A helical minibinder against single-stranded DNA-binding protein

A tryptophan on one strand is the landmark of this site on single-stranded DNA-binding protein, a surface of strands and loops dotted with arginines. Facing it is an 81-residue binder with three helices. Every structure here, and every gain, loss or neutral effect, is a computational estimate rather than a measurement.

Target sequence: MAMATLNKVTLIGYLGRDPERRTTAAGDAVAQFTLATTENWRDKATGEKKQSTEWHRVVLYRKLAEIAGEYLKKGSLVYVEGRLQSRKWVGKDEQERITVEIVADDLRMLGAKPAQHEEAPAAETAEGSDANGTAKDNESRAHRYDFEDDAIPF

Starting binder: GLEERFKALLDEFVDAAEEFLEFEKREPNSEKARRLQILMNFAFIFAFHVKEAIKKGALTEKQLKRFEADLEEFKKLLAAQ

Folding the sequences together gives this model.
């Protein structure tokens, strides 16, 4: 019996551009988009609000690719679930290079979208995802979250 | 044949990918860099499909043309501006 492993990524964020779509020779759809996730916090030493944005490359196949291409646009807010995949290639200088992508297994559109400017504004979104909620644990995780502001950033 | 054409296209792809890495060093996280990454990844996907078809002895002109089209789009954006 094989060892159990897990390769899972869960993201909620905003599309940076409209999805791009291609069709394989076999007729299957492939789509890609970039997804921005933004973390906000307050620097305890200075009181300044801080922000960091991470861009994720999401690849979708078949039905999910069709859905993405038909319904998503720049600025759409989505939930994505999938797995990490690395691609390695070797240049002519013989250096190995790695690029990373997320291959989507599930995609959900989360309602109202923010303004369409480059930085996603901090939106007052409620939770946008279905509660797949495995949120078990309790107090030690709660301390890690530290809700001084009571805001959930987006 | 088709395999020889693929090898030539793959060599062009590696050249373009290296040029992109230099562009990305100069303009990291720009909108152009993010779009170039998407196009490069399409080219990777279809190069992989070509490699698999070669292993199965089943490479078609249509598969090779798919890869070629994505490579050309990548190269075109890379050269723009």

At the start, binder helix 1 lies along that tryptophan, Trp89, and nearby target Gly91 and Lys92. Helix 2 crosses the strands around target Gln32 and Arg57, and helix 3 runs past target Arg22 and Ala25. Each mutant is made from the running best, initially this design, and compared with it.

The first mutant, p.Ala17Gly in helix 1, is predicted to destabilize the complex. Binder Ala17 rests its methyl group against target Trp89. Glycine removes that group and generally makes a helix more flexible, and either effect could be responsible. The mutant cannot be placed reliably on the target, so its contacts are unknown, and the starting design stays.

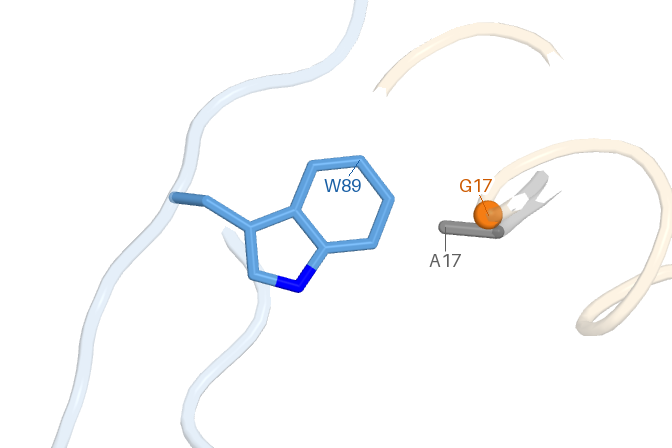
Binder p.Ala17Gly beside target Trp89, with the old side chain in gray, the new residue in orange and the target in blue. These views use one predicted model apiece and draw its polar contacts as dashes; a bond that most other predictions lack is treated as absent in the text.

Combining p.Ala17Thr with p.Lys62Ile in helix 3 is predicted to diminish binding greatly. The original residues touch target Trp89 and Ala25, respectively, but how this mutant sits is again uncertain. A branched threonine may fit poorly against the tryptophan ring, though its effect cannot be separated from that of the isoleucine. Neither mutation is kept.

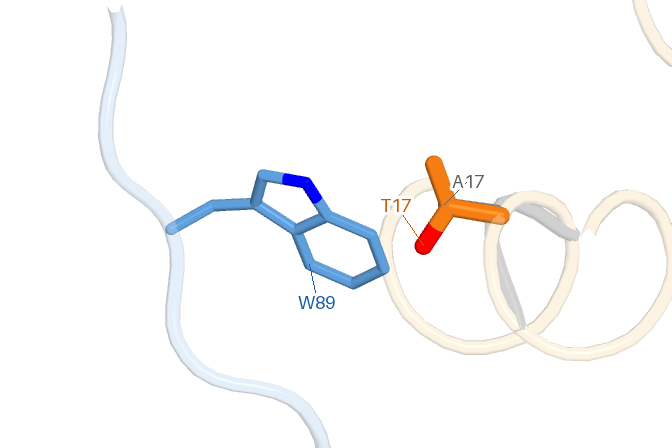
Binder p.Ala17Thr near target Trp89, with the mutant laid onto the earlier design's pose.

With p.Leu21Glu in helix 1, predicted binding is stronger. The leucine lies against target Trp89 and Arg97; the glutamate stays against Arg97 and adds a salt bridge to it. Pairing a carboxylate with that positive charge is the likely benefit, although binder Phe48 also picks up a contact with target Phe147. This mutant becomes the running best.

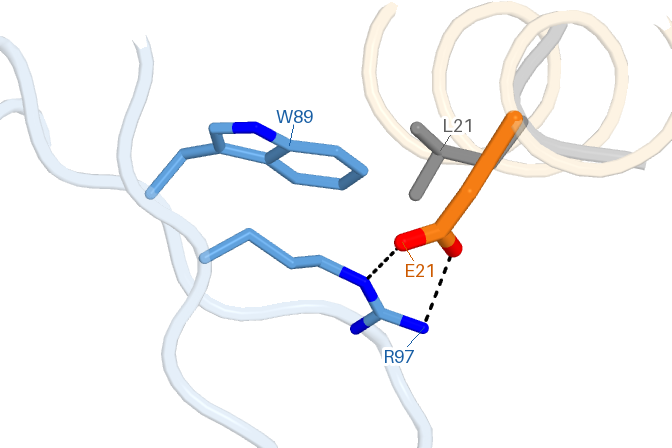
Binder p.Leu21Glu with target Trp89 and Arg97.

The helix 3 pair p.Arg66Leu and p.Glu73Arg is predicted to stabilize the complex. Binder Arg66 holds a positive charge near target Arg22, whereas leucine settles against target Thr24 and Ala25. At position 73, the glutamate forms a salt bridge with target Arg22 but sits near the similarly charged target Glu20; the new arginine lies along Arg22 despite their shared charge. Relief of the old repulsions and added packing may outweigh that cost, but neither mutation can take the credit alone. Both are carried forward.

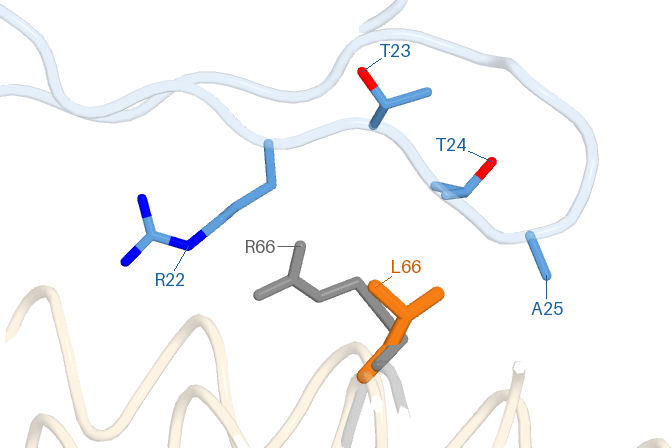
Binder p.Arg66Leu with target Arg22, Thr23, Thr24 and Ala25.

The p.Glu18Trp mutant, in helix 1, is predicted to bind far more weakly. Binder Glu18 fits against target Trp89, Gly91 and Lys92 and hydrogen-bonds to the Lys92 backbone, though it is close to acidic target Asp93. Tryptophan reaches target Lys92, Asp93 and Arg97 but loses the hydrogen bond. The whole binder shifts, parting its Arg34 from target Trp55 and its Ile38 from target Thr34. The large ring seems not to fit the original arrangement, and Glu18 stays.

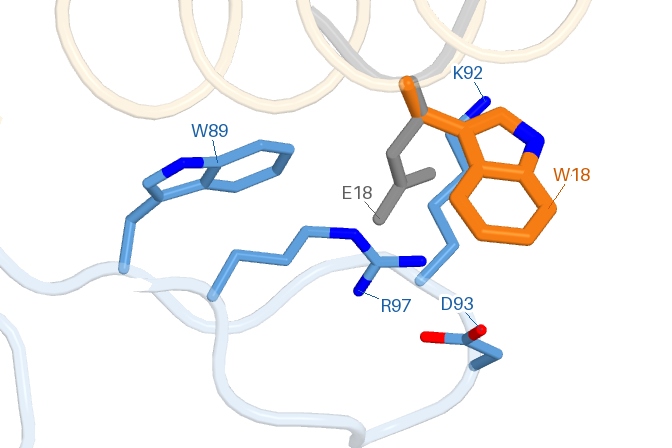
Binder p.Glu18Trp with target Trp89, Lys92, Asp93 and Arg97, the old binder laid onto the new pose.

In helix 2, p.Phe44Leu is predicted to boost binding. The phenylalanine contacts target Arg87, Trp89 and Ile152, while leucine keeps Trp89 and meets target Phe154. Elsewhere, binder Asn41 loses its hydrogen bond to target Arg87, and binder Phe48 leaves target Phe147. A smaller hydrophobic side chain may sit more easily beside the tryptophan, but the contacts do not really explain the gain. Leu44 joins the running best.

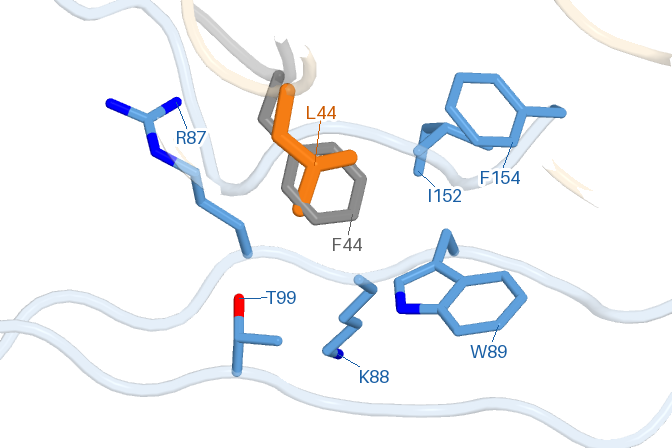
Binder p.Phe44Leu among target Arg87, Trp89, Ile152 and Phe154.

Together, p.Glu21His in helix 1 and p.Ile38Thr in helix 2 are predicted to be very harmful. Histidine touches target Trp89 and Arg97 but gives up the salt bridge. Threonine retains the contacts with target Glu20 and Gln32, including a backbone hydrogen bond to the latter, but falls short of target Thr34 and Arg57, which isoleucine reaches. The bridge from binder Asp11 to target Lys92 also goes. Lost charge pairing and reduced hydrophobic bulk could both contribute, and the pair is dropped.

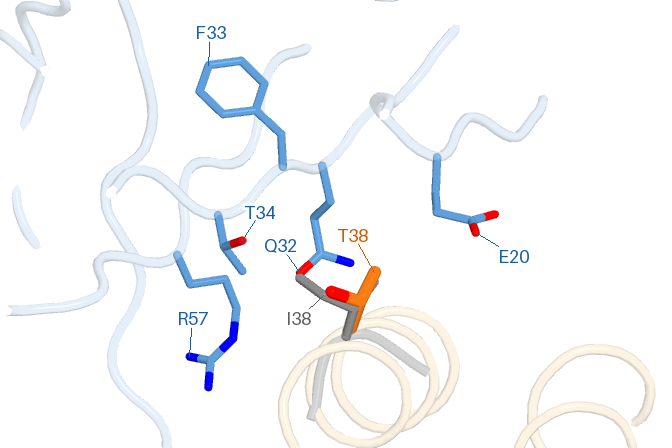
Binder p.Ile38Thr with target Glu20, Gln32, Phe33, Thr34 and Arg57.

Predicted binding is much weaker with p.Phe42Ile in helix 2. The ring of binder Phe42 spreads across target Glu20, Arg22, Val30, Ala31 and Gln32, and isoleucine no longer covers Val30 or Ala31. Contacts gained elsewhere, such as binder Ile45 with target Val59, do not compensate. This patch appears to suit a broad, flat, nonpolar side chain, and Phe42 is retained.

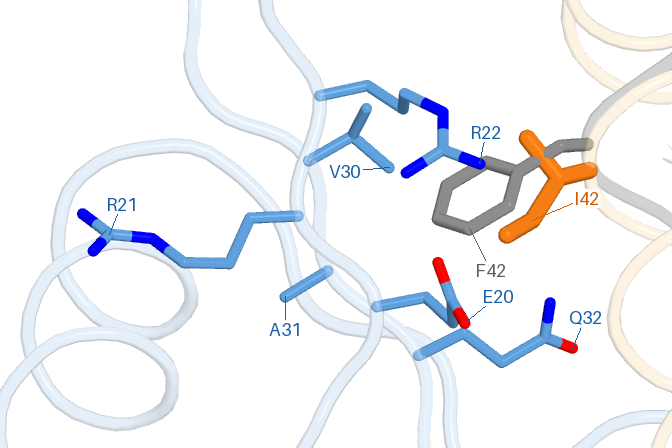
Binder p.Phe42Ile over target Glu20, Arg22, Val30, Ala31 and Gln32.

Also in helix 2, p.Arg35Ile is predicted to be harmless, with no clear benefit. Both side chains lean on target Arg17, and isoleucine removes a close approach of positive charges. Binder Phe48 and Lys51 also gain contacts near the target's C terminus. These changes look favorable, so the contacts leave the neutral result unexplained. The running best keeps Arg35.

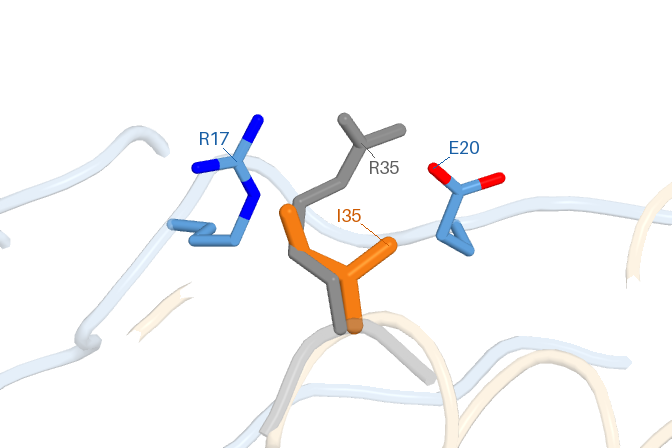
Binder p.Arg35Ile beside target Arg17 and Glu20.

Back in helix 1, p.Glu21Trp is predicted to diminish binding. Tryptophan still lies against target Arg97, but a neutral ring cannot form the glutamate's salt bridge. Taken with the leucine and histidine versions, this suggests that charge matters more here than contact area. Glu21 remains.

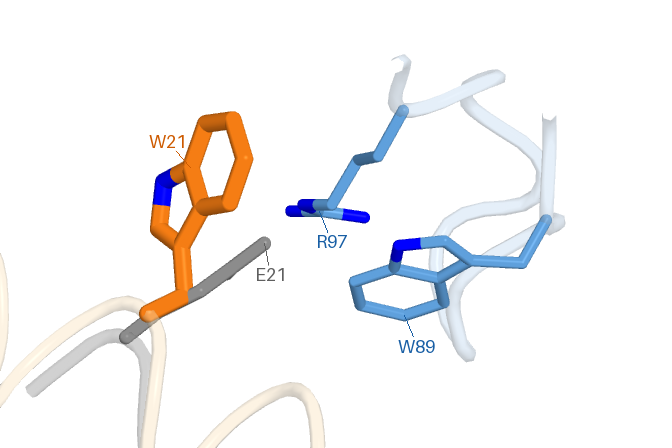
Binder p.Glu21Trp with target Trp89 and Arg97.

The helix 3 mutation p.Arg73Asp is predicted to destabilize the complex. Binder Arg73 runs alongside target Arg22, whereas aspartate makes no lasting contact with the target. Charge alone would favor the acid, but it is probably too short to pair from here, and arginines can stack despite their like charges. Arg73 is kept.

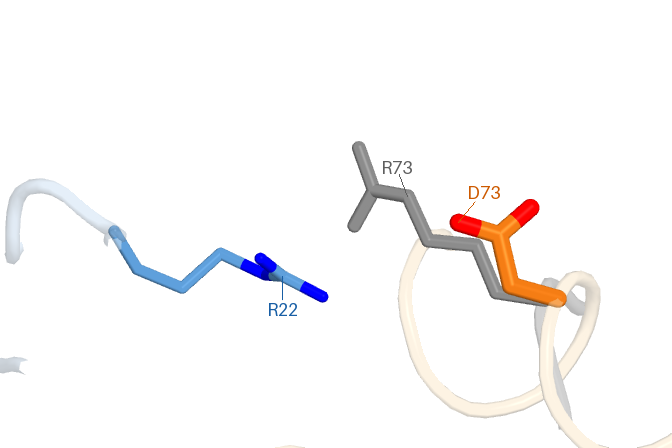
Binder p.Arg73Asp and target Arg22.

With p.Phe42Tyr in helix 2, the binder is predicted to bind much more weakly. Tyrosine adds hydrogen bonds to the backbone of target Glu20 and Gln32 and still touches target Arg22, yet, like isoleucine, it loses target Val30 and Ala31. Accommodating the hydroxyl may draw the ring off this nonpolar patch, at a cost the hydrogen bonds do not repay. The running best is unchanged.

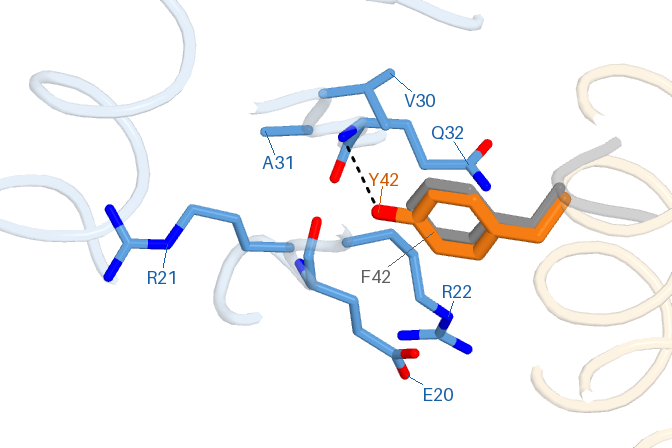
Binder p.Phe42Tyr over target Glu20, Arg22, Val30, Ala31 and Gln32.

In helix 1, p.Asp15Ser leaves predicted binding about the same. The aspartate's salt bridge with target Lys92 becomes a hydrogen bond from serine to the same residue. A polar partner seems sufficient for this loop lysine, perhaps because water screens much of the charge attraction. Asp15 stays.

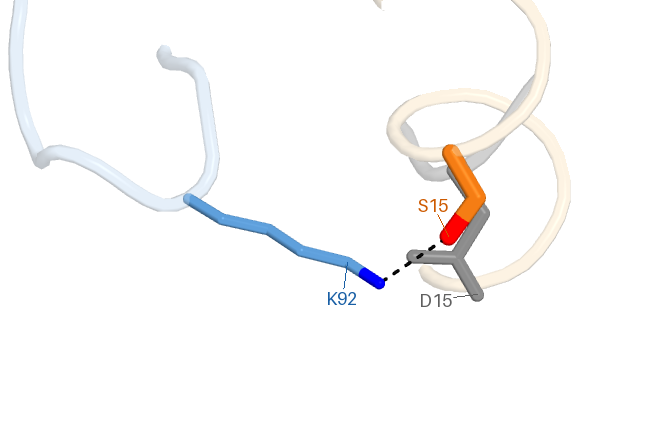
Binder p.Asp15Ser beside target Lys92.

The neighboring mutation p.Val14Asn is predicted to be neutral. In the running best, the valine nestles against target Trp89, Gly91 and Lys92. Asparagine keeps Gly91 and hydrogen-bonds to Trp89, but binder Ala17 loses touch with that ring, and target Lys92 loses both its salt bridge with binder Asp11 and its backbone hydrogen bond with binder Glu18. The gain and losses plausibly cancel, and the mutation is not taken forward.

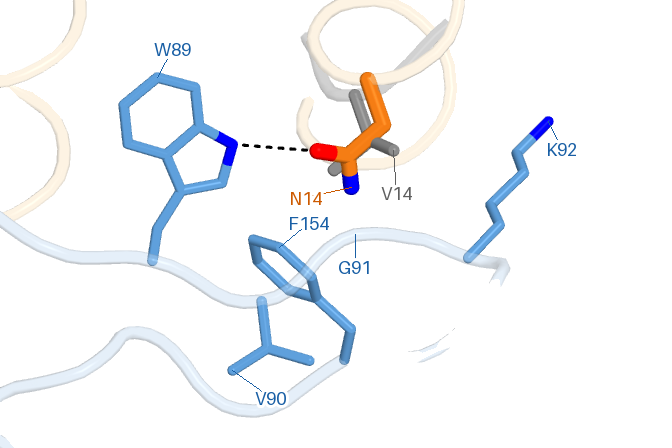
Binder p.Val14Asn with target Trp89, Val90, Gly91 and Lys92.

In helix 2, p.Phe48Glu is predicted to be helpful. The phenylalanine only grazes target Arg87 and Lys88, while glutamate forms a salt bridge with Arg87. Binder Asn41 also gains hydrogen bonds to target Arg57 and Arg87, although the bridge from binder Asp11 to target Lys92 is lost. The acid may hold Arg87 where it can join this polar network. This mutant becomes the running best.

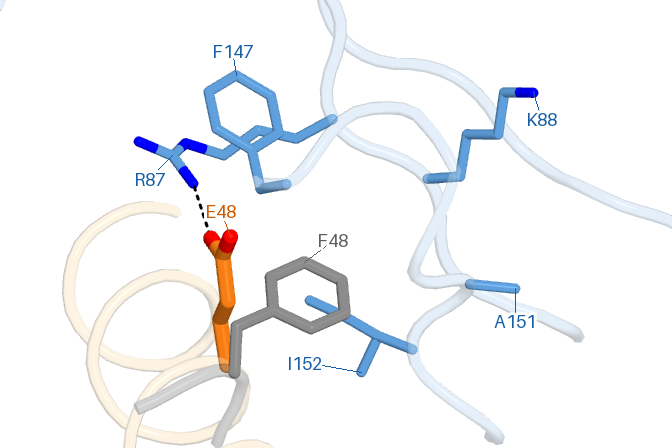
Binder p.Phe48Glu with target Arg87, Lys88, Phe147, Ala151 and Ile152.

Predicted binding is essentially unchanged by p.Gln63Asp in helix 3. Either side chain merely brushes target Ala25, so the position is probably too peripheral to matter much. Binder Asn41 loses its hydrogen bonds to target Arg57 and Arg87 without evident cost, a reason not to give those particular bonds much weight. Gln63 is retained.

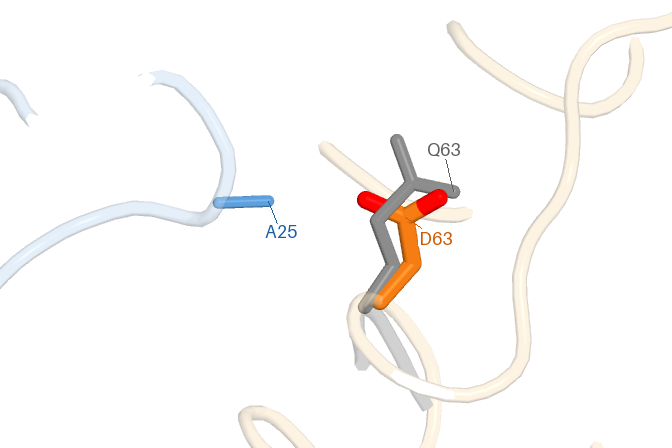
Binder p.Gln63Asp near target Ala25.

The best design overall carries p.Leu21Glu, p.Phe44Leu, p.Phe48Glu, p.Arg66Leu and p.Glu73Arg. It is predicted to bind far more tightly than the starting design, and its interface is modelled with confidence.

Final binder: GLEERFKALLDEFVDAAEEFEEFEKREPNSEKARRLQILMNFALIFAEHVKEAIKKGALTEKQLKLFEADLERFKKLLAAQ

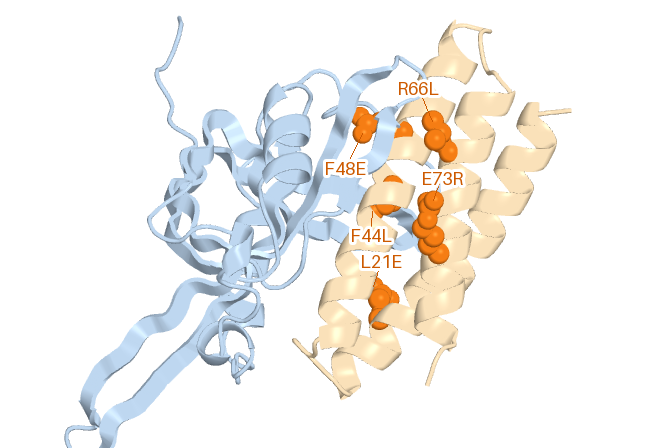
The whole final complex, with the target in pale blue, the binder in pale orange and the side chains that differ from the start as orange spheres.

For this target, the predictions favor well-fitted nonpolar side chains, with acids placed to reach particular arginines. On binder helix 2, that means phenylalanine at 42 to cover target Val30 and Ala31, leucine at 44 beside target Trp89, and probably isoleucine at 38, which is changed only as part of a pair. Binder Asn41 hydrogen-bonds to target Gln32 and Glu101, though no mutant tests its importance. Glutamates at binder positions 21 and 48 are favored as partners for target Arg97 and Arg87. Helix 1 does best with Ala17 against the target tryptophan and Glu18 at the backbone of target Lys92, and helix 3 with the combination of Leu66 on target Thr24 and Ala25 and Arg73 along target Arg22.

Binder positions 14, 15, 35 and 63 tolerate the substitutions tried. The predictions argue against glycine at 17, tryptophan at 18 or 21, a short acid at 73, and isoleucine or tyrosine at 42, where even an added hydroxyl is expected to weaken binding greatly.